# Changes to a minibinder for S-adenosyl-L-methionine hydrolase

Target, S-adenosyl-L-methionine hydrolase: MIYTKEPANKVFVFVTAYRGHESLEVNEKMLKGLVRTIKTYPGAYGNIRDENVQGCFKEAGMPAATQERTLKVECTVKQATELTWLACKTYSQDAVLVVNSQTHTAALWSIEDVGEYPQAYPTLKEVALGATLQQVDEPKGECYSVIGGQYWEVV

Starting minibinder: NILKEIGFDEKKYELLSKKEEKEDEDLTVVTYRFKDKKTGNTVILIVIIFDEGIFYHMFNEDRLKEVEQ

Here is the predicted structure of the unmutated complex.
């Protein structure tokens, strides 16, 4: 893969539609729906660069993190905001991983509901302060990604 | 009716268009465009239909146009 610098003001959002309590069949259909939505409105949500990232995320109330097929979406910051809203509000995701490959910073983004859609959009909330996304031998946290067979964690 | 099944309040919205696309054998996506009678905004409702259930999400298209800029 080419690790060349992306255009300025672009980030990658790692997002899934999987839920830990659902069957694989249901999770795959939900993910197809998310993919369809992004492809229908790429100006709003960005451009999918990989549909098969292996993500790992521990949902609140679950005893352990689950493996999840995850999308890598190239976004402007505005697009990442909208995609975070879509993932968290519609697909009940706790958070998405937002990575700036130029600065090597990463953050978990989520939302707080502040009103009824579509009159009021959820407030964007950064769950963990942006730090550095680093390749690690073994993740120690509850949120990481597997890209090219390697573990990546916000440290 | 799909809209009634998901509890969509049809009285608040004026239907502008409906597009149904079959993504594969067991997945149908229906995209509705509505005008919100209260705000005048265009609202998109995407309904994802499969054998096991129906999922949907809704968002403000006018906001999305602002994001594209």
């Amino acid at each position: 893969m080419i690790y060349t610098k992306e255009p300025a003001n672009k980030v990658f959002v790692f997002v899934t539609a999987y839920r830990g309590h659902e069957s694989l069949e249901v999770n795959e259909k939900m993910l197809k729906g998310l993919v369809r939505t992004i492809k229908t409105y790429p100006g709003a949500y960005g451009n999918i660069r990989d549909e098969n990232v292996q993500g790992c995320f521990k949902e609140a109330g679950m005893p352990a993190a689950t493996q999840e097929r995850t999308l890598k979406v190239e976004c402007t910051v505005k697009q990442a905001t909208e995609l975070t809203w879509l993932a968290c509000k519609t697909y009940s995701q706790d958070a998405v991983l937002v990575v700036n490959s130029q600065t090597h910073t990463a953050a978990l983004w989520s939302i707080e509901d502040v009103g009824e859609y579509p009159q009021a959009y959820p407030t964007l909330k950064e769950v963990a302060l942006g730090a550095t996304l680093q390749q690690v031998d073994e993740p120690k946290g509850e949120c990481y990604s597997v890209i090219g067979g390697q573990y990546w964690e916000v440290v | 009716n799909i809209l009634k099944e998901i509890g969509f309040d049809e009285k608040k919205y004026e239907l502008l268009s409906k597009k149904e696309e079959k993504e594969d054998e067991d997945l149908t996506v229906v995209t509705y465009r509505f005008k919100d009678k209260k705000t005048g905004n265009t609202v998109i409702l995407i309904v994802i239909i499969f054998d096991e259930g129906i999922f949907y999400h809704m968002f403000n298209e006018d906001r999305l146009k602002e994001v594209e800029q």

Every structure and effect described here is a prediction, with no binding measurement behind it.

## Variant 1

The starting design has no reliable placement on the target, so its residues have no known partners. What happens with F59W/E68P, in the binder's fourth strand and second helix?

Predicted binding is reduced, and the placement stays uncertain. Tryptophan adds bulk and proline can disrupt a helix, but no contacts are available to test either explanation.

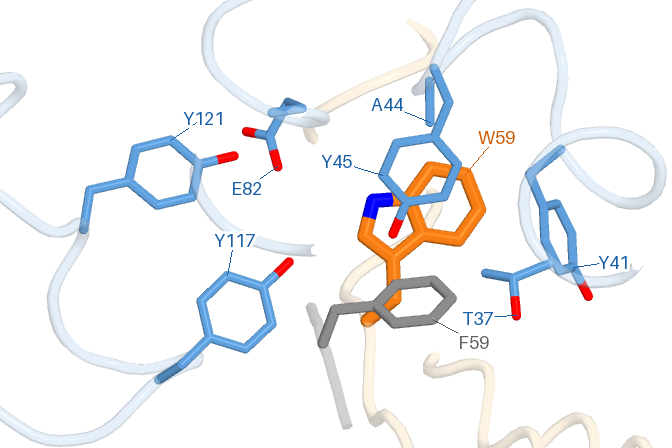
F59W near target T37, Y41, A44, Y45, E82, Y117 and Y121, with the old side chain gray, the new one orange and target residues blue. Dashes in these pictures mark polar contacts in a single prediction; the discussion ignores those that don't recur across predictions.

## Variant 2

How does the starting design respond to E23K, which reverses a charge in its first strand?

The calculation disfavors it. Neither version settles convincingly on the target, so the cause is unclear.

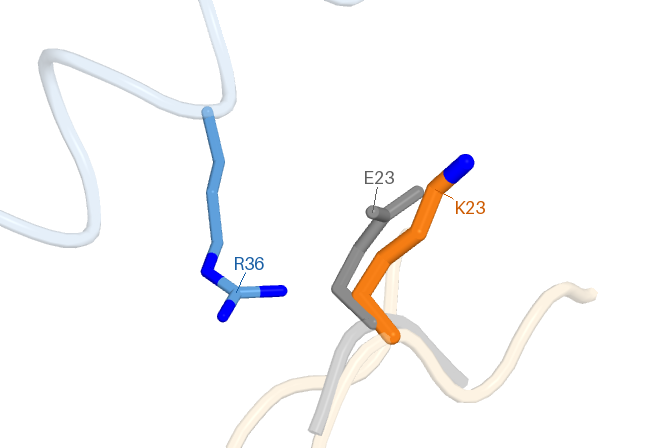
E23K and target R36, with the old binder laid onto the new pose.

## Variant 3

V29A/H57N shrinks a side chain in the binder's second strand and replaces a ring with an amide in its fourth. Neither old residue has an established contact. What follows?

Predicted affinity rises, and a well-defined complex appears. Binder A29 rests against target R36, while N57 hydrogen-bonds to target Y45 and T90 and touches L86. Smaller side chains may let the sheet approach the target's helices, though the two effects cannot be separated. This becomes the working design.

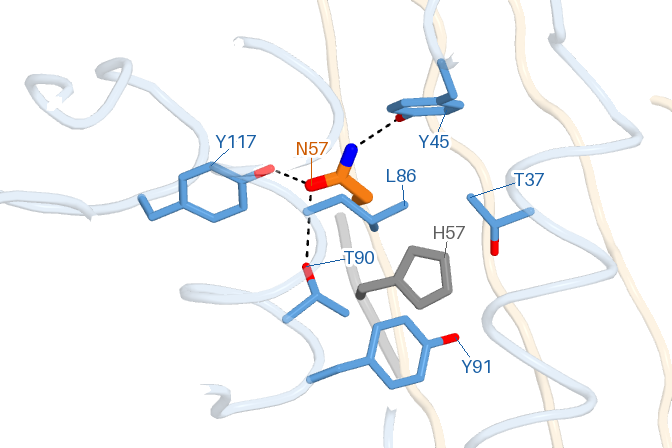
H57N with target T37, Y45, L86, T90, Y91 and Y117.

## Variant 4

Binder E68, in the second helix, has no lasting contact with the target. Does removing its charge with E68N matter?

Predicted binding is essentially unchanged. N68 also lacks a partner, which probably explains the tolerance, although binder E23 now touches target R36. The change is not kept.

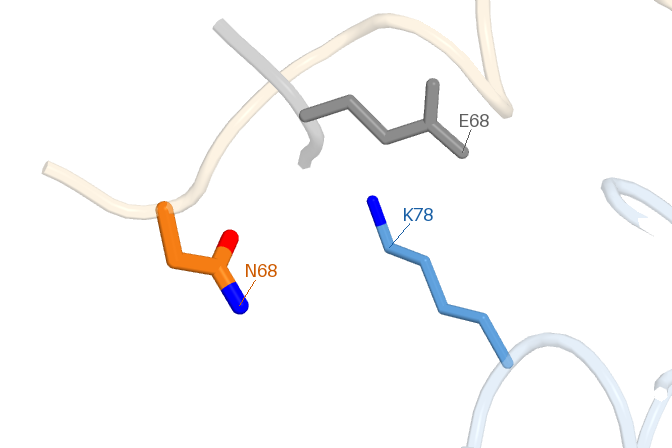
E68N and target K78, with the old binder laid onto the new pose.

## Variant 5

Binder K12 lies in a loop without a steady partner. M58, in the fourth strand, makes a backbone hydrogen bond to target Y117 and touches P118. What does K12V/M58P do?

Predicted affinity falls. V12 stays out of contact, and P58 touches target W85 and Y117 without the hydrogen bond. Binder D/E chemistry at the second helix is also affected, as E61 loses its bond to target Y41, while Y13 and E23 pick up target P118 and R36. Proline has no backbone NH and fits strands poorly, making it the likelier cause, though it is not tested alone.

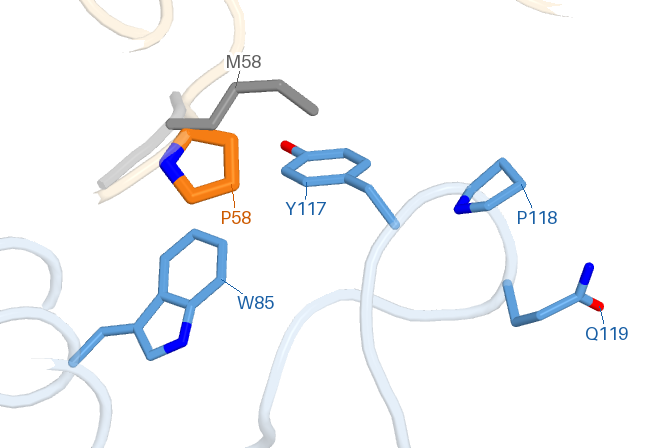
M58P with target W85, Y117, P118 and Q119.

## Variant 6

Binder L27, in the second strand, leans on target K32, and E61, in the second helix, hydrogen-bonds to target Y41. How does L27M/E61D fare?

The pair is favored by the calculation and joins the working design. M27 reaches both K32 and R36 of the target, whereas the shorter D61 only grazes Y41. Flexible methionine may fit well along the hydrocarbon stems of those basic residues, but neither change can take sole credit.

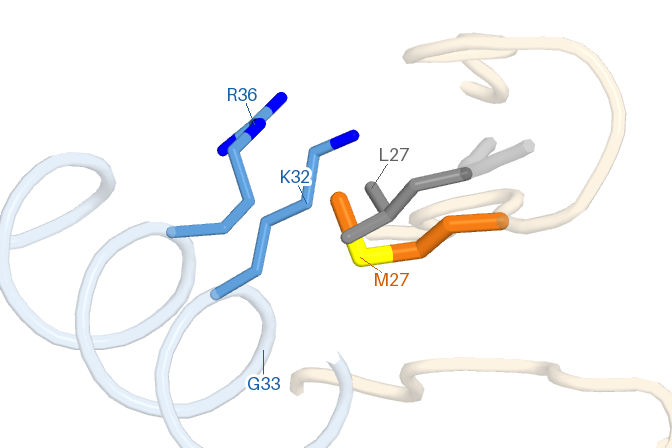
L27M with target K32, G33 and R36.

## Variant 7

In the binder's fourth strand, F55 sits against target M30, T90 and Y91, and Y56 makes a backbone hydrogen bond to T90. What comes of F55Y/Y56K?

Predicted affinity falls sharply, and the binder loses its defined position. The added hydroxyl may not fit the largely nonpolar site around F55, or lysine may unsettle the strand. The pair leaves both possibilities open.

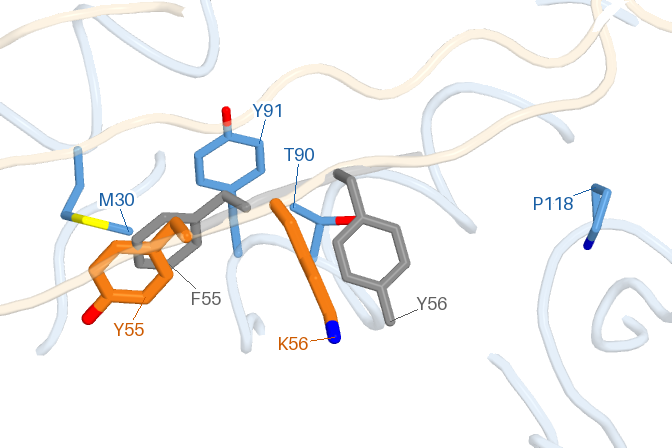
F55Y/Y56K with target M30, T90, Y91 and P118.

## Variant 8

Binder D26, in a loop, forms a salt bridge with target K29. What is the effect of lengthening it with D26E?

The calculation shows no real preference. E26 keeps the bridge, and binder T31 gains contact with target T40. A loop and a flexible lysine can presumably accommodate either acid. The working design retains D26.

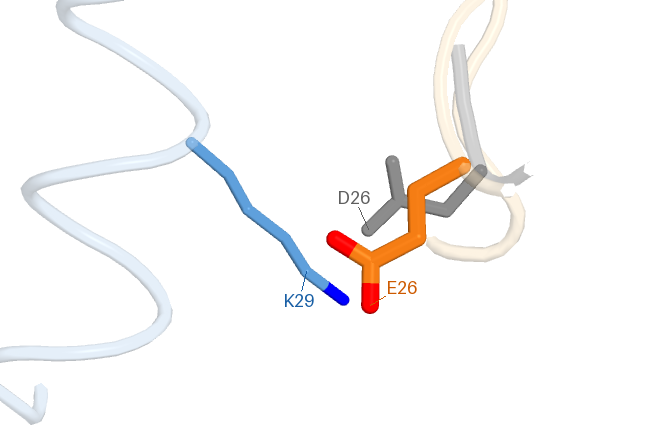
D26E with target K29.

## Variant 9

D26G/I48K replaces that same acid along with binder I48, a third-strand residue lying against target R36. How does the complex respond?

Predicted binding is greatly reduced, with no dependable pose left. Glycine cannot form the salt bridge, and lysine would bring a positive charge next to an arginine. Either could be responsible.

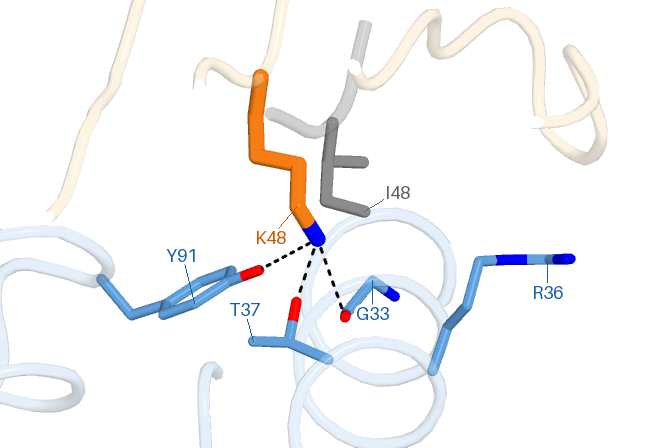
I48K with target G33, R36, T37 and Y91.

## Variant 10

Binder R63, in the second helix, has a salt bridge with target E82 and a backbone hydrogen bond with K78. Where does R63M lead?

It is strongly disfavored by the calculation. M63 touches target Y121 but makes neither polar interaction. Methionine offers length without charge or hydrogen-bond donors, which this site appears to prefer.

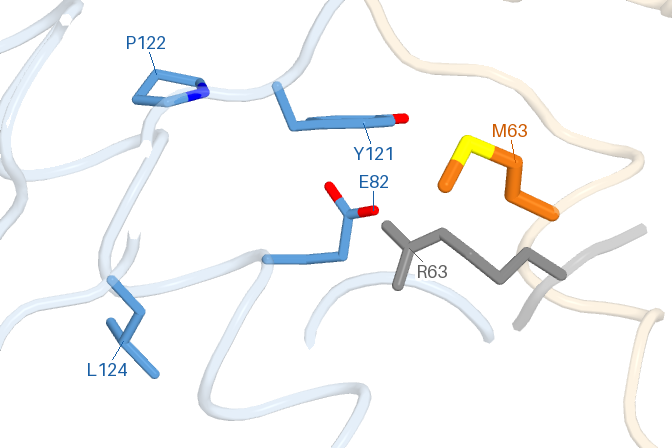
R63M with target E82, Y121, P122 and L124.

## Variant 11

Binder G7 is a loop residue with no steady target contact. In the working design, N57 hydrogen-bonds to target Y45 and W85 and touches L86. What results from G7M/N57F?

Predicted affinity drops steeply, and the placement becomes unreliable. Phenylalanine cannot make the amide's hydrogen bonds and may crowd the site. Losing glycine could also strain the binder's loop.

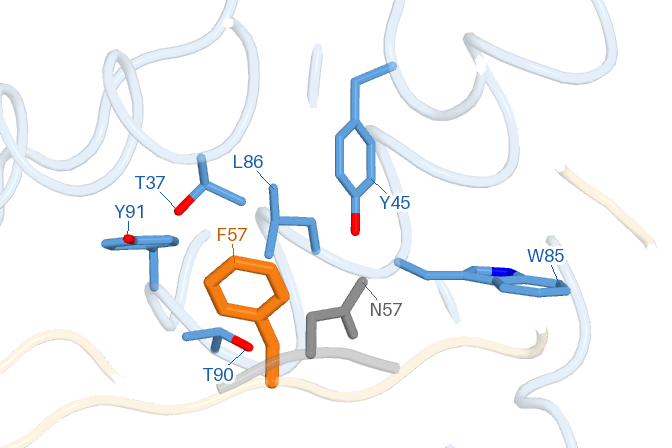
N57F with target T37, Y45, W85, L86, T90 and Y91.

## Variant 12

Binder F50, in the third strand, covers target K29, M30 and G33. What does the calculation make of F50M?

Predicted binding is improved, and the working design takes up the change. M50 keeps contact with target K29 and M30. Binder M27 shifts from target R36 to G33, and binder E52 now meets target M30. A slimmer, flexible side chain seems to let its neighbors settle around this helix.

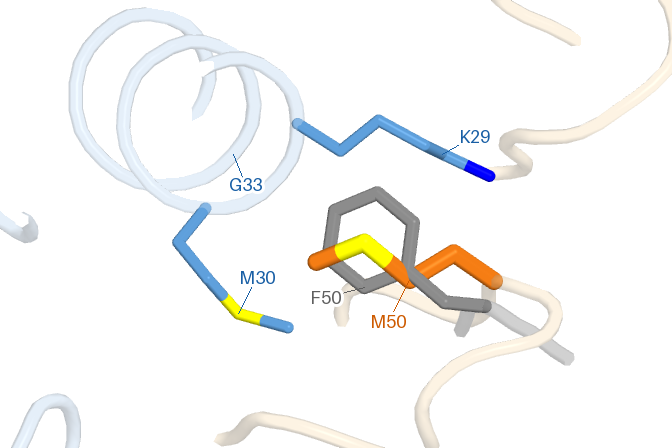
F50M with target K29, M30 and G33.

## Variant 13

Binder I44, also in the third strand, rests on target Y41. How does the polar replacement I44N compare?

Predicted affinity falls. N44 still touches Y41, but binder D61 loses its hydrogen bond to that residue, N60 loses its backbone bond to target Y121, and R63 leaves target W85. New contacts from binder I46, E52 and R63 to target Y41, V26 and Y117, respectively, do not compensate. A branched nonpolar side chain probably suits both the strand and the tyrosine ring better.

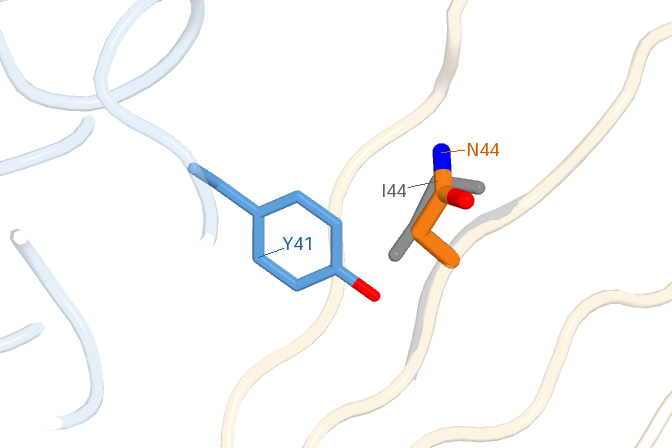
I44N with target Y41.

## Variant 14

Binder V67, in the second helix, has no consistent target partner. What happens when V67D puts an acid there?

Predicted binding is about the same, even though D67 lies against target K78 and forms a salt bridge with it. An exposed ion pair may barely repay the cost of shedding water. V67 stays.

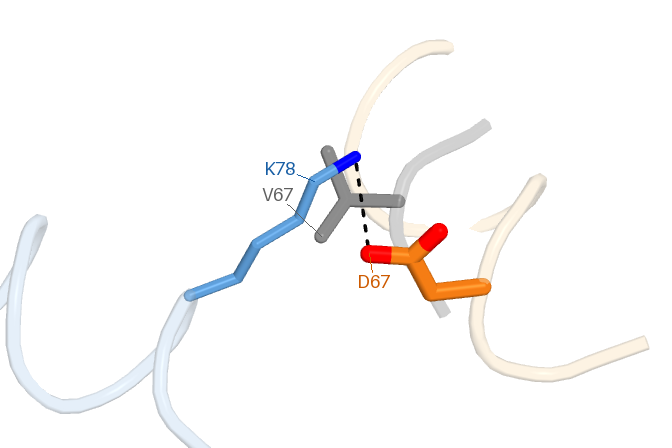
V67D with target K78.

## Variant 15

Binder D61 now touches and hydrogen-bonds to target Y41, while V67 remains unpartnered. What does the combination D61E/V67D give?

Predicted affinity holds level, and the working design stays as it is. E61 preserves both interactions with Y41, and D67 again pairs with target K78. Binder N60 loses its backbone bond to target Y121, and R63 its contact with target W85. Either acid seems adequate at position 61.

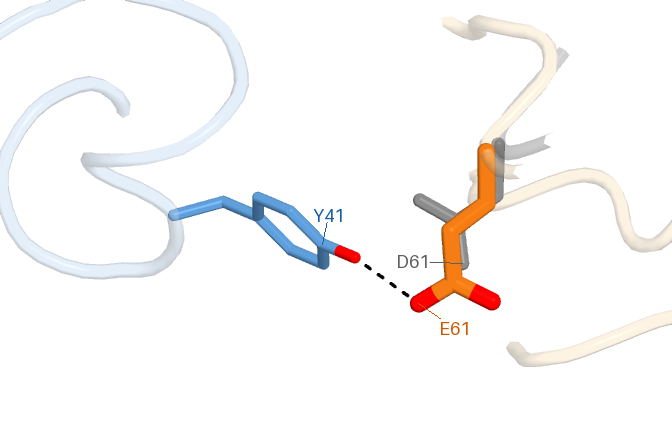
D61E with target Y41.

## Variant 16

Y56A/D61E lengthens the binder's acid at target Y41 and strips the ring from Y56, which has the backbone hydrogen bond to target T90. Does the calculation distinguish it from the working design?

Hardly: predicted binding is unchanged, and the pair is set aside. A56 keeps the backbone bond and E61 still engages Y41. The ring thus looks dispensable, which points toward F55Y in variant 7 without clearing lysine. Binder R63 loses its salt bridge to target E82, so that bridge alone may not explain variant 10.

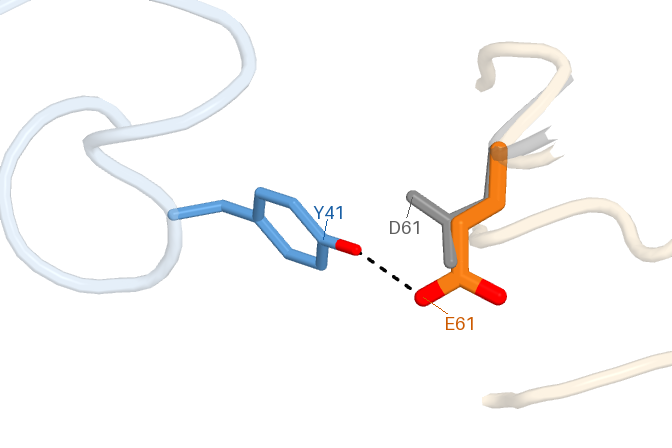
D61E with target Y41.

## Variant 17

Binder D26 pairs with target K29, and binder A29 lies against target R36. What is the outcome of D26L/A29Q?

Predicted binding is much reduced, and no clear pose remains. Leucine removes the salt bridge, while glutamine may be too large for the space beside R36. Both variants that remove the acid at 26 fare badly, but each carries a second change.

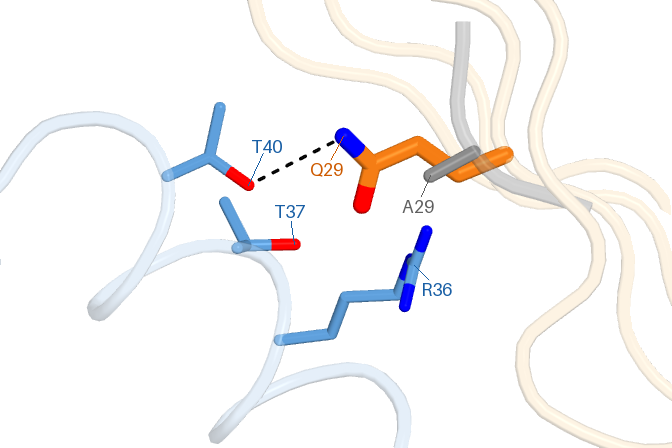
A29Q with target R36, T37 and T40.

## The resulting design

The best design overall is variant 12, carrying L27M/V29A/F50M/H57N/E61D. Its predicted binding is far better than that of the start, and its modelled interface is well defined.

Final sequence: NILKEIGFDEKKYELLSKKEEKEDEDMTAVTYRFKDKKTGNTVILIVIIMDEGIFYNMFNDDRLKEVEQ

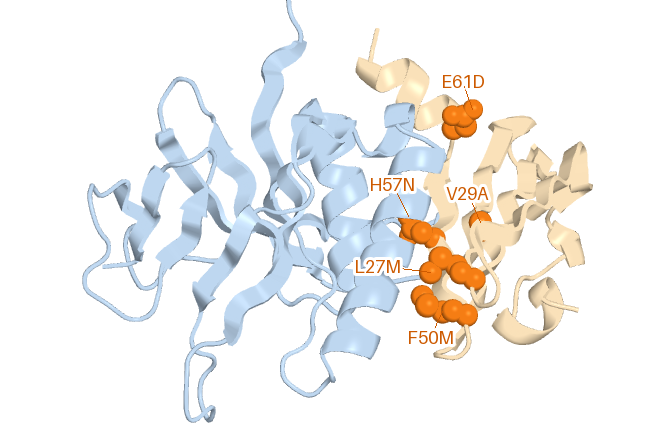
The final complex, with the target pale blue, the binder pale orange and side chains that differ from the start as orange spheres.

## What the target wants

Along the target helix bearing K29, K32 and R36, the predictions favor acidic partners around a nonpolar center. Binder E21 and E23 pair with R36, D24 with K32, and D26 and E52 with K29. Between them lie M27, a small A29, I48 and M50, with methionine preferred to phenylalanine at 50. Nearby, binder I46 meets target T37 and T40. Target Y41 is best served by nonpolar I44 and either acid at binder position 61.

The binder's fourth strand carries much of the remaining interface. The favored designs have F55 against target M30, T90 and Y91, a small polar N57 bonding to target Y45, and F59 against target Y41, A44 and Y45. Positions 56, 58 and 60 make backbone hydrogen bonds to target T90, Y117 and Y121. In the second helix, arginine is strongly favored over methionine at 63, near target E82, W85 and Y121.

The calculations argue against an uncharged residue at 63 such as methionine, and against asparagine at 44. On the less certain evidence of paired changes, they also disfavor proline at 58, bulk at 29 or 57, tyrosine at 55, lysine at 48 and loss of the acid at 26. The changes tried at 67 and 68 bring no predicted gain, even when they add a salt bridge.